The starting design is an 86-residue minibinder that lays two helices against a small, largely helical stretch of a bacterial transposase.

Target sequence: MLEYVKLILSKVSFDSGLFEKELRKSMRMLVQKELETLREWCYAHFAGSYGSILDKVFGNAVAA

Starting design: SSPAERAKEAFKAENKLIDRLAAKISKLIKKVAGKGPIGKKLHEKAVDAIEDAIDKGLKSEPKELDKVEKEFDKSMGKIEKELAAA

Structure prediction before any mutation:
């Protein structure tokens, strides 16, 4: 499941709205360990492009 | 073929489908860009259409992916008609 999510996110990264929707959907499909790996992977690959989205979606959990 | 090889083949087929869908949706998004409220509405519809197609592709066998793409193309056609009517 995690490898599939990574492929989808890479392919939809051309549109910020779609990227966010797919990322939020993925968070509902993955177990805790996979979510932690996904978070790290997303920041490694998309922080420059979608850092604000990543902060919002992964929640600035410390801020909530 | 083994179950693992079948799963790998399914991921490859779904990957190719998503590439085709992404290319098509990118062109439509450009057409609706800068069209004000109707453009924003149609952009959201396009995003919903590809999101639905991705979900169906995940649940479908490789041999069913043509049907998923045909349904996506139908949704795109409806959006293009709405754009033309606006």
């Amino acid at each position: 499941m995690l490898e599939y999510v990574k492929l989808i996110l890479s392919k939809v990264s051309f549109d910020s709205g779609l990227f966010e929707k797919e990322l939020r959907k993925s968070m509902r499909m993955l177990v805790q360990k996979e979510l932690e790996t996904l978070r790290e992977w997303c920041y490694a690959h998309f922080a420059g492009s979608y850092g604000s989205i990543l902060d919002k979606v992964f929640g600035n959990a410390v801020a909530a | 073929s083994s179950p693992a090889e079948r799963a790998k083949e399914a991921f490859k087929a779904e990957n190719k489908l998503i590439d085709r869908l992404a290319a098509k949706i990118s062109k439509l998004i450009k057409k609706v860009a800068g069209k004000g409220p109707i453009g924003k509405k149609l952009h959201e519809k396009a995003v919903d259409a590809i999101e639905d197609a991705i979900d169906k592709g995940l649940k479908s066998e490789p041999k069913e992916l043509d049907k998923v793409e045909k349904e996506f193309d139908k949704s795109m056609g409806k959006i293009e008609k709405e754009l033309a009517a606006a």

The binder's first helix runs along target Y4, I8 and K11 and reaches F14 in a target loop. Its second helix meets D15 in that loop, continues across target L18, K21, E22 and K25, and returns to target Y4. All structures and changes in binding described here come from computation, not measurement. Each variant is made from the best design so far, the incumbent, and judged against it. Mutations always refer to the binder.

I18L alters a first-helix isoleucine that rests on target I8 and K11. With I18L, the predicted affinity stays about where it was, and the starting design remains the incumbent. The leucine keeps both neighbours and also reaches target L7, but either branched hydrocarbon appears to serve here.

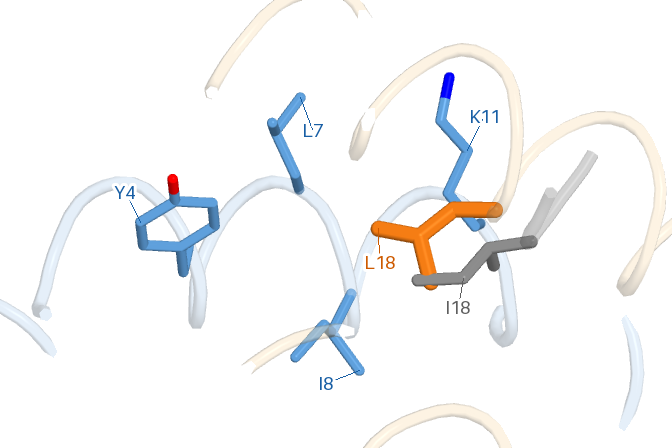
Binder mutation I18L, with the old side chain in gray, the new one in orange, and target Y4, L7, I8 and K11 in blue. Each close-up shows one of several predicted models, with close polar atoms joined by dashes; the text follows the consensus of the predictions, so the two can differ.

I25T replaces an isoleucine farther along the first helix, lying against target F14. The mutation pushes predicted binding upward, and the variant becomes the incumbent. Threonine still touches the ring, and binder S26 now joins it. The smaller side chain may let this part of the helix settle against the loop.

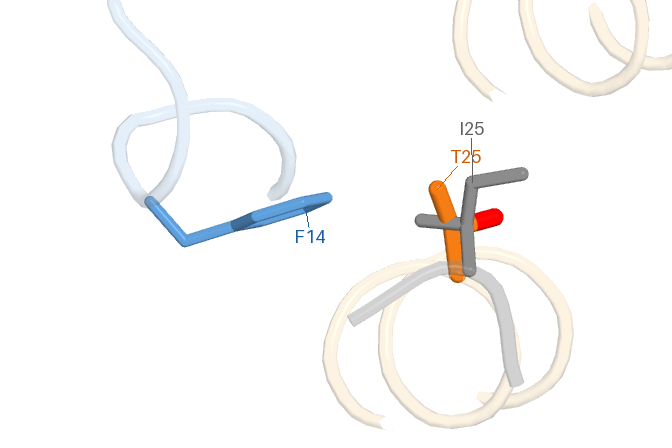
Binder mutation I25T beside target F14.

I29N/D48Y changes both helices. In the incumbent, binder I29 leans on target D15, and binder D48 forms a salt bridge with target K21. Next to that design, the variant is predicted to bind worse, and it is set aside. The asparagine hydrogen-bonds to target D15, against which binder H43 now also rests, but the tyrosine finds no lasting partner. The lost salt bridge is a plausible cost, though either mutation could be responsible.

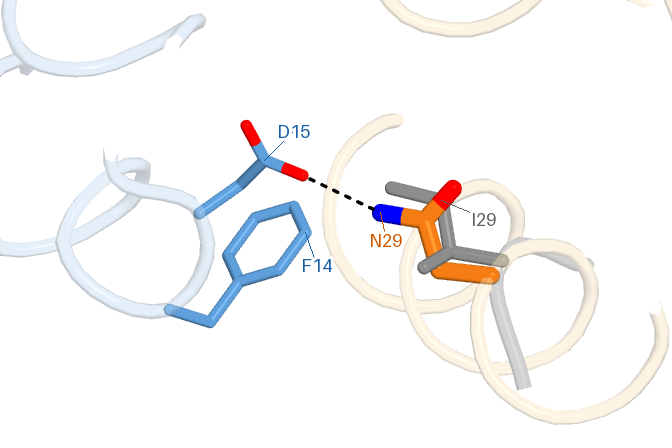
Binder mutation I29N near target F14 and D15.

L58T puts a small polar residue in place of a second-helix leucine that touches target Y4. The modelled association seems to hold, and the incumbent stays. Threonine remains against the tyrosine and hydrogen-bonds to it, perhaps offsetting the loss of nonpolar surface.

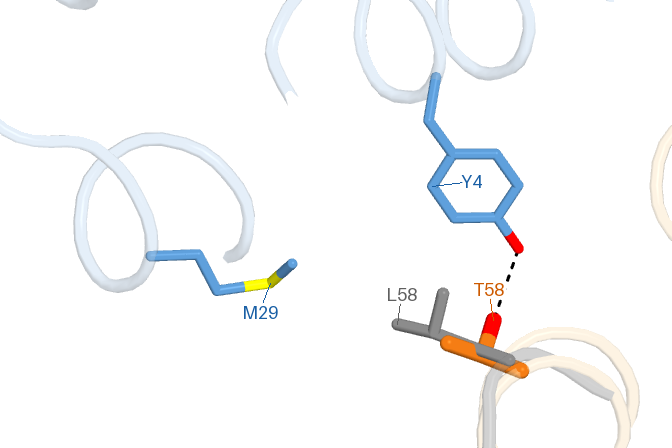
Binder mutation L58T with target Y4 and M29.

I18M exchanges the isoleucine, which in the incumbent contacts target K11, for a flexible, unbranched chain. Predicted recognition of the target is essentially unchanged, so the mutation is not kept. Methionine touches target L7 and K11, and binder A22 also meets that lysine. The site seems tolerant of nonpolar side chains of about this size.

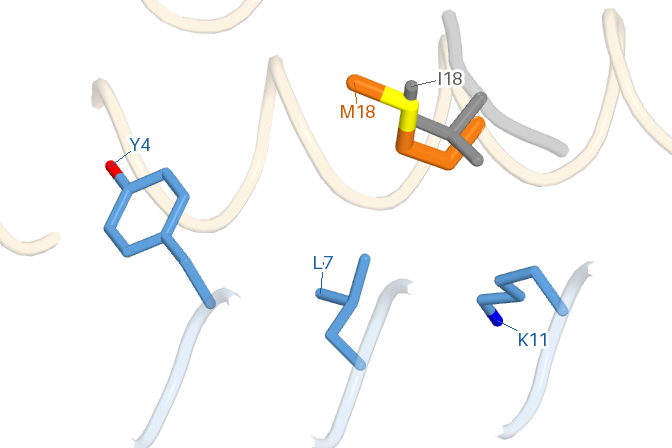
Binder mutation I18M among target Y4, L7 and K11.

E14F/I18L alters successive turns of the first helix. Binder E14 lies against target Y4 and hydrogen-bonds to it, while binder I18 touches target K11. The variant's computed engagement with the target intensifies greatly, and both mutations are carried forward. The new phenylalanine covers target Y4 and I8, and the leucine spans target L7, I8 and K11. Binder F11 gains a backbone hydrogen bond to target Y4, and binder L58 reaches target M29. Since I18L alone made little difference earlier, E14F probably supplies most of the gain by placing a ring, instead of a charge, on a nonpolar patch. The two may also cooperate.

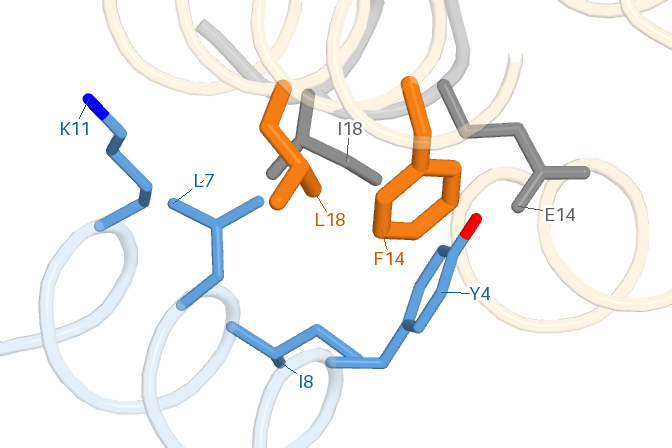
Binder mutations E14F and I18L against target Y4, L7, I8 and K11.

D19P/I54V/L58F affects binder D19, which pairs with the charge of target K11; I54, which sits on target I8 and E22; and L58, which touches target Y4, I8 and M29. With these mutations, predicted affinity falls steeply, and the incumbent stands. Proline hardly reaches target K11, valine retains only target I8, and phenylalanine meets target M1, Y4 and M29. Binder N15 also loses its hydrogen bond to target K11. A helix-disrupting proline, a missing salt bridge and thinner packing could all contribute.

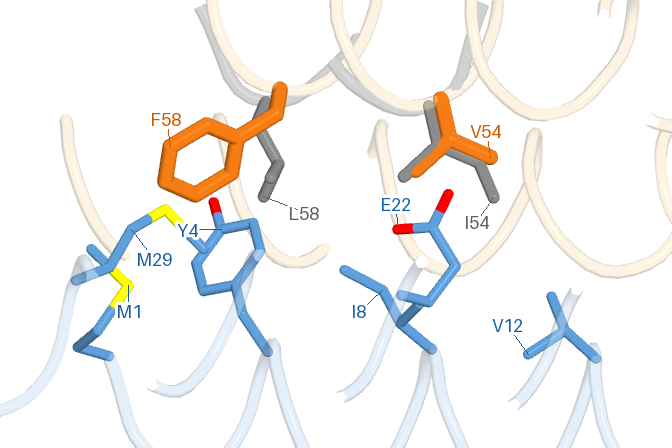
Binder mutations I54V and L58F with target M1, Y4, I8, V12, E22 and M29.

V47F enlarges a second-helix valine that nestles against target L18 and K21. This drives predicted binding sharply downward, and valine is retained. The ring lies across target D15, G17 and L18, while binder I29 and H43 lose their contacts with target D15 and binder E51 loses its backbone hydrogen bond to target K25. The ring appears too bulky to fit without displacing its neighbours.

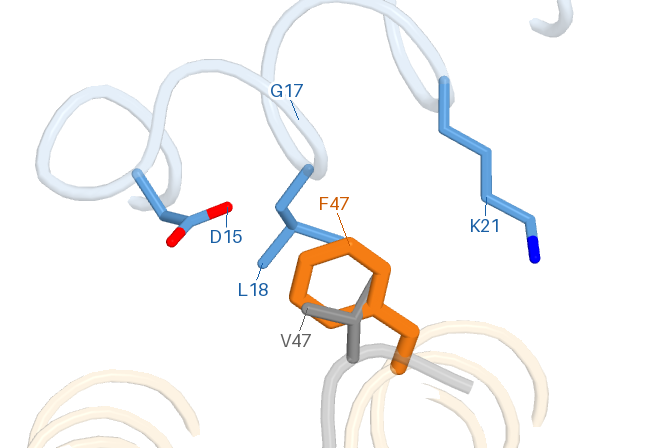
Binder mutation V47F beside target D15, G17, L18 and K21.

I50M lengthens a second-helix residue that contacts target L18. Compared with the incumbent, the variant is expected to bind better, and it takes over. Methionine touches target F14 as well as L18, suggesting that its longer, pliable chain joins the target's loop and helix into one nonpolar contact surface.

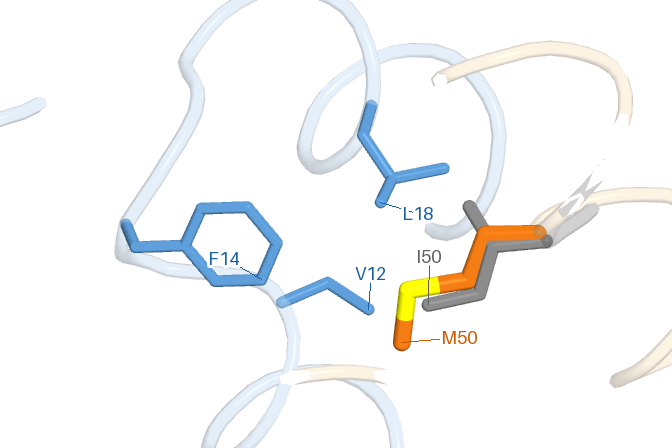
Binder mutation I50M near target V12, F14 and L18.

N15V/I54R replaces an asparagine that touches target L7 and hydrogen-bonds to K11, along with the isoleucine on target I8 and E22. The modelled association deteriorates severely, and neither mutation is kept. Valine holds only the contact with target L7. Arginine forms a salt bridge with target E22 but comes close to the positive charge of target K25. Repulsion and the cost of placing a charge beside target I8 may outweigh the new pairing, although the valine's share is unknown.

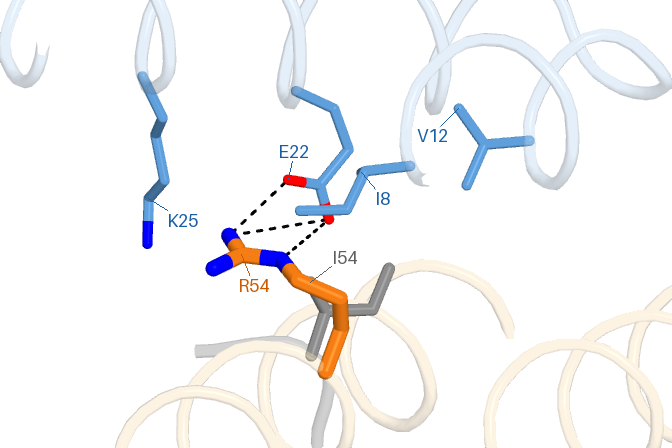
Binder mutation I54R among target I8, V12, E22 and K25.

N15A/E51S/L58R changes the same asparagine, the leucine on target Y4, I8 and M29, and binder E51. That glutamate lies along target K21 and K25 and forms a salt bridge with the latter, but sits near the like charge of target E22. In this variant, predicted recognition is better, and all three mutations pass into the incumbent. Serine hydrogen-bonds to target E22 and K25, while binder D55 takes up the salt bridge to K25, itself coming near E22. Alanine rests on target L7, now also reached by binder F14, and arginine touches target M29. Trading a repulsion at position 51 for a hydrogen bond may help, but no single mutation can be credited.

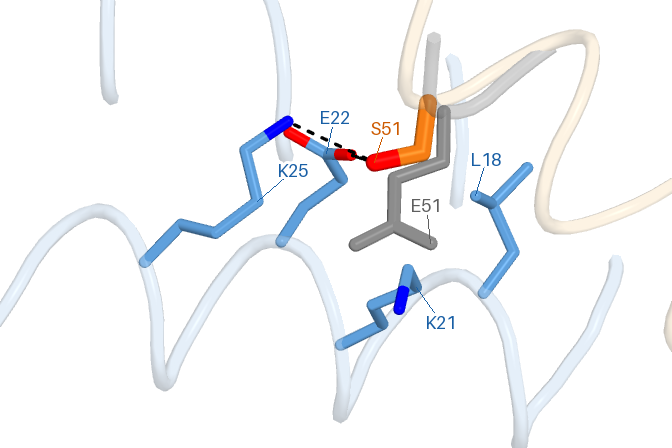
Binder mutation E51S with target L18, K21, E22 and K25.

T25M/V47F enlarges the threonine on target F14 and the valine on target L18. The variant's computed engagement fades drastically, leaving the incumbent in place. Methionine keeps in touch with target F14, but binder S26 and M50 lose it, and the new ring again lies over target D15, G17 and L18. The result echoes V47F alone, so crowding is the likely cause and little can be concluded about T25M.

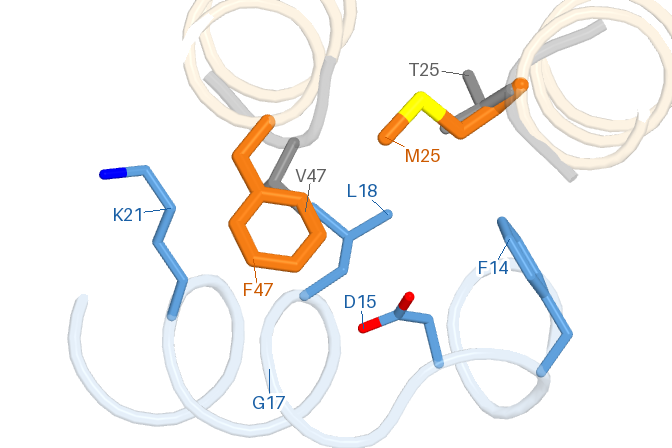
Binder mutations T25M and V47F beside target F14, D15, G17, L18 and K21.

M50R puts a charge where methionine spans target F14 and L18. With M50R, predicted affinity drops a long way, and methionine stays. Arginine contacts only target L18. Isoleucine did the same at this position, so the size of the loss probably also reflects the cost of drawing a charged group out of water into a nonpolar site.

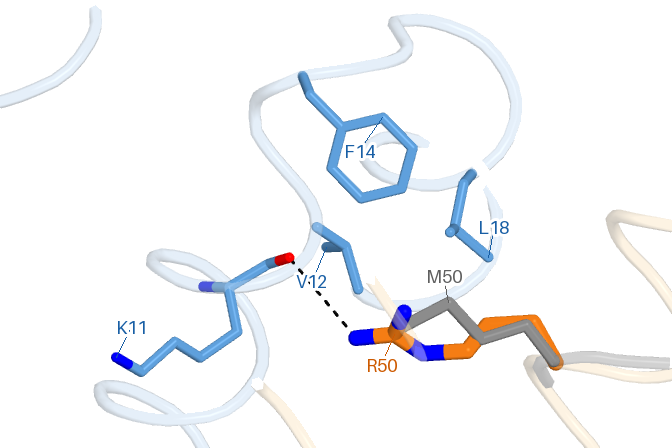
Binder mutation M50R near target K11, V12, F14 and L18.

F14M/A15E/A53V alters the binder phenylalanine that covers target Y4, L7 and I8, the alanine on target L7, and a second-helix alanine with no regular target contact. Together they push predicted binding downward and are dropped. Methionine reaches only target Y4, glutamate adds a salt bridge to target K11, and valine stays out of contact. The new ion pair may be too little to repay the loss of the ring's broad coverage.

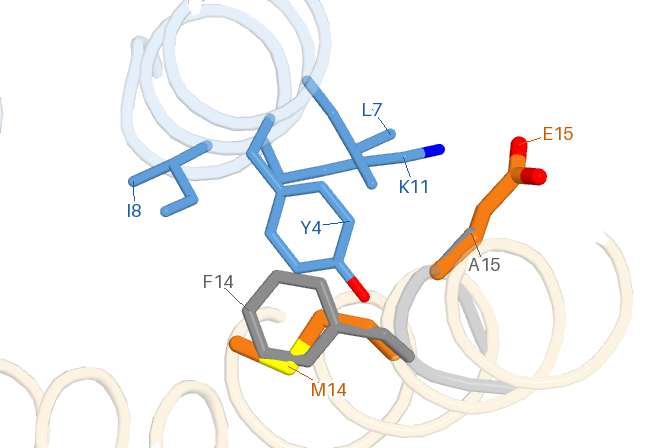
Binder mutations F14M and A15E against target Y4, L7, I8 and K11.

F11I/D48W/S51D involves binder F11, which lies on target E3, Y4 and L7; D48, the partner of target K21; and S51, which hydrogen-bonds to target E22 and K25. Next to the incumbent, the variant is predicted to bind worse, and it is not adopted. Isoleucine no longer reaches target L7, and tryptophan merely grazes K21. The new aspartate pairs with target K25 but returns a negative charge to the vicinity of E22. Each change offers a possible explanation.

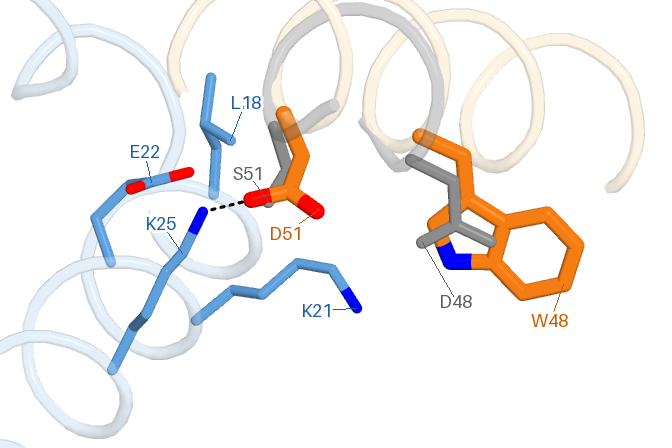
Binder mutations D48W and S51D with target L18, K21, E22 and K25.

A15V/H43N replaces the alanine on target L7 and a second-helix histidine that hydrogen-bonds to target D15. The modelled association deteriorates, and the incumbent holds. Valine still touches target L7, whereas asparagine scarcely reaches D15. The missing hydrogen bond may matter, as may valine's poorer fit to a helical backbone.

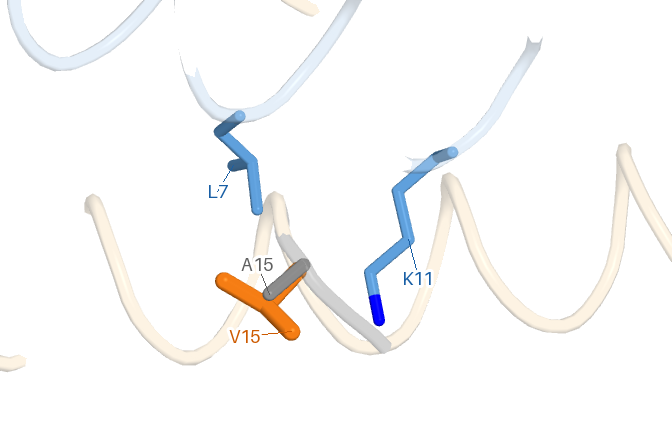
Binder mutation A15V beside target L7 and K11.

L18K substitutes lysine for the binder leucine that spans target L7, I8 and K11. In this variant, predicted recognition is far poorer, and leucine is retained. No reliable arrangement of the complex emerges, so new contacts cannot be described. A positive charge between nonpolar residues and a target lysine is presumably costly, where isoleucine, leucine and methionine are all accommodated.

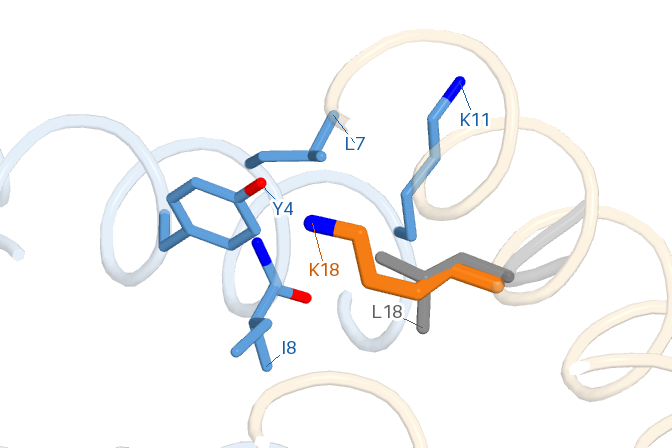
Binder mutation L18K, laid onto the incumbent's pose, with target Y4, L7, I8 and K11.

A15V/S26N/I54L changes the alanine on target L7, the serine on target F14, and the isoleucine on target I8 and E22. Computed engagement weakens greatly, and the variant is set aside. Valine and asparagine keep their predecessors' partners, but leucine loses target I8. Binder M50 parts from target F14, and binder R58 approaches the like charge of target K25. Side-chain shape at position 54 may be important, though it is not tested alone.

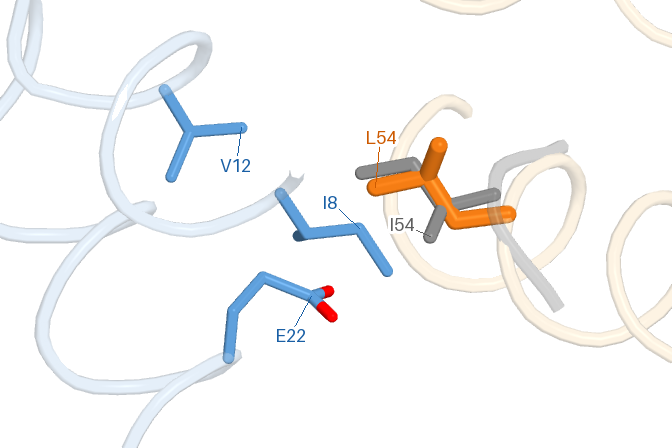
Binder mutation I54L near target I8, V12 and E22.

L18E/R58K replaces the binder leucine on target L7, I8 and K11 and the arginine on target M29. With this pair, predicted affinity falls sharply, and neither is kept. Glutamate touches only target K11, and lysine just brushes target Y4, I8 and M29. Taken with L18K, this suggests that position 18 accepts a charge of neither sign, although R58K may add to the loss.

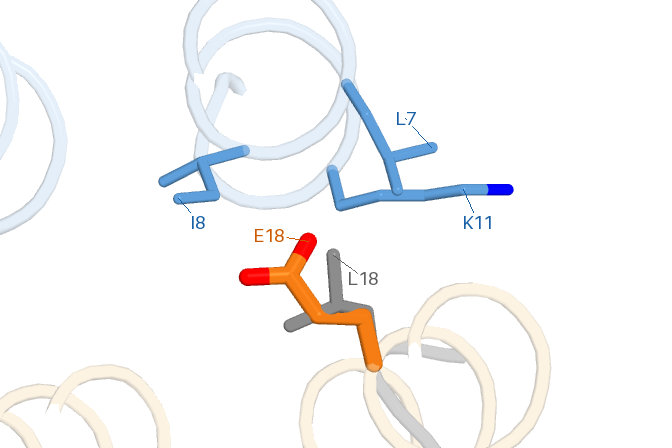
Binder mutation L18E among target L7, I8 and K11.

The best design overall is E14F/N15A/I18L/I25T/I50M/E51S/L58R. It is predicted to bind far better than the start, and its interface is modelled with confidence.

Final design: SSPAERAKEAFKAFAKLLDRLAAKTSKLIKKVAGKGPIGKKLHEKAVDAMSDAIDKGRKSEPKELDKVEKEFDKSMGKIEKELAAA

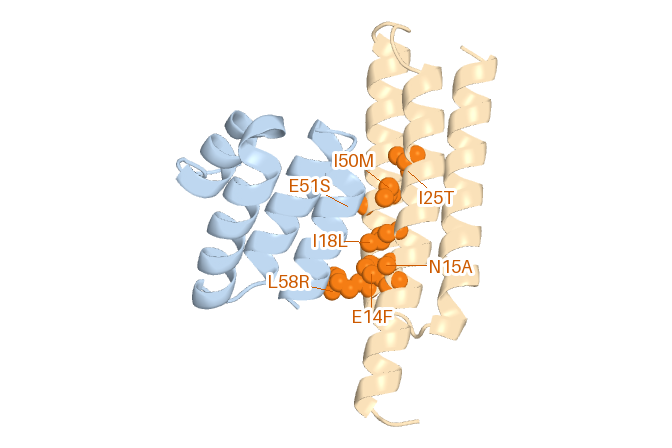
The whole final complex, with the target in pale blue, the binder in pale orange, and side chains that differ from the start as orange spheres.

The predictions favor a binder that covers two nonpolar patches on this target. The patch formed by target Y4, L7 and I8 is best served by phenylalanine at binder position 14 and a medium-sized nonpolar chain at 18, flanked by binder F11 and I54. Every variant that replaces I54 fares far worse, though always with other mutations present. The patch at target F14 and L18 favors methionine at binder position 50, threonine over isoleucine at 25, and a compact valine at 47.

Around these patches, the favored designs keep binder D19 paired with target K11, H43 with target D15, and D48 with target K21, and the best has a neutral, hydrogen-bonding serine at 51 facing target E22 and K25. These preferences, like that for alanine at 15, rest on combined mutations and are less certain. Binder position 58 is more permissive and accepts polar residues. The predictions argue most clearly against charge at binder positions 18 and 50 and a bulky ring at 47, and more tentatively against proline within the first helix or giving up nonpolar coverage to gain a salt bridge.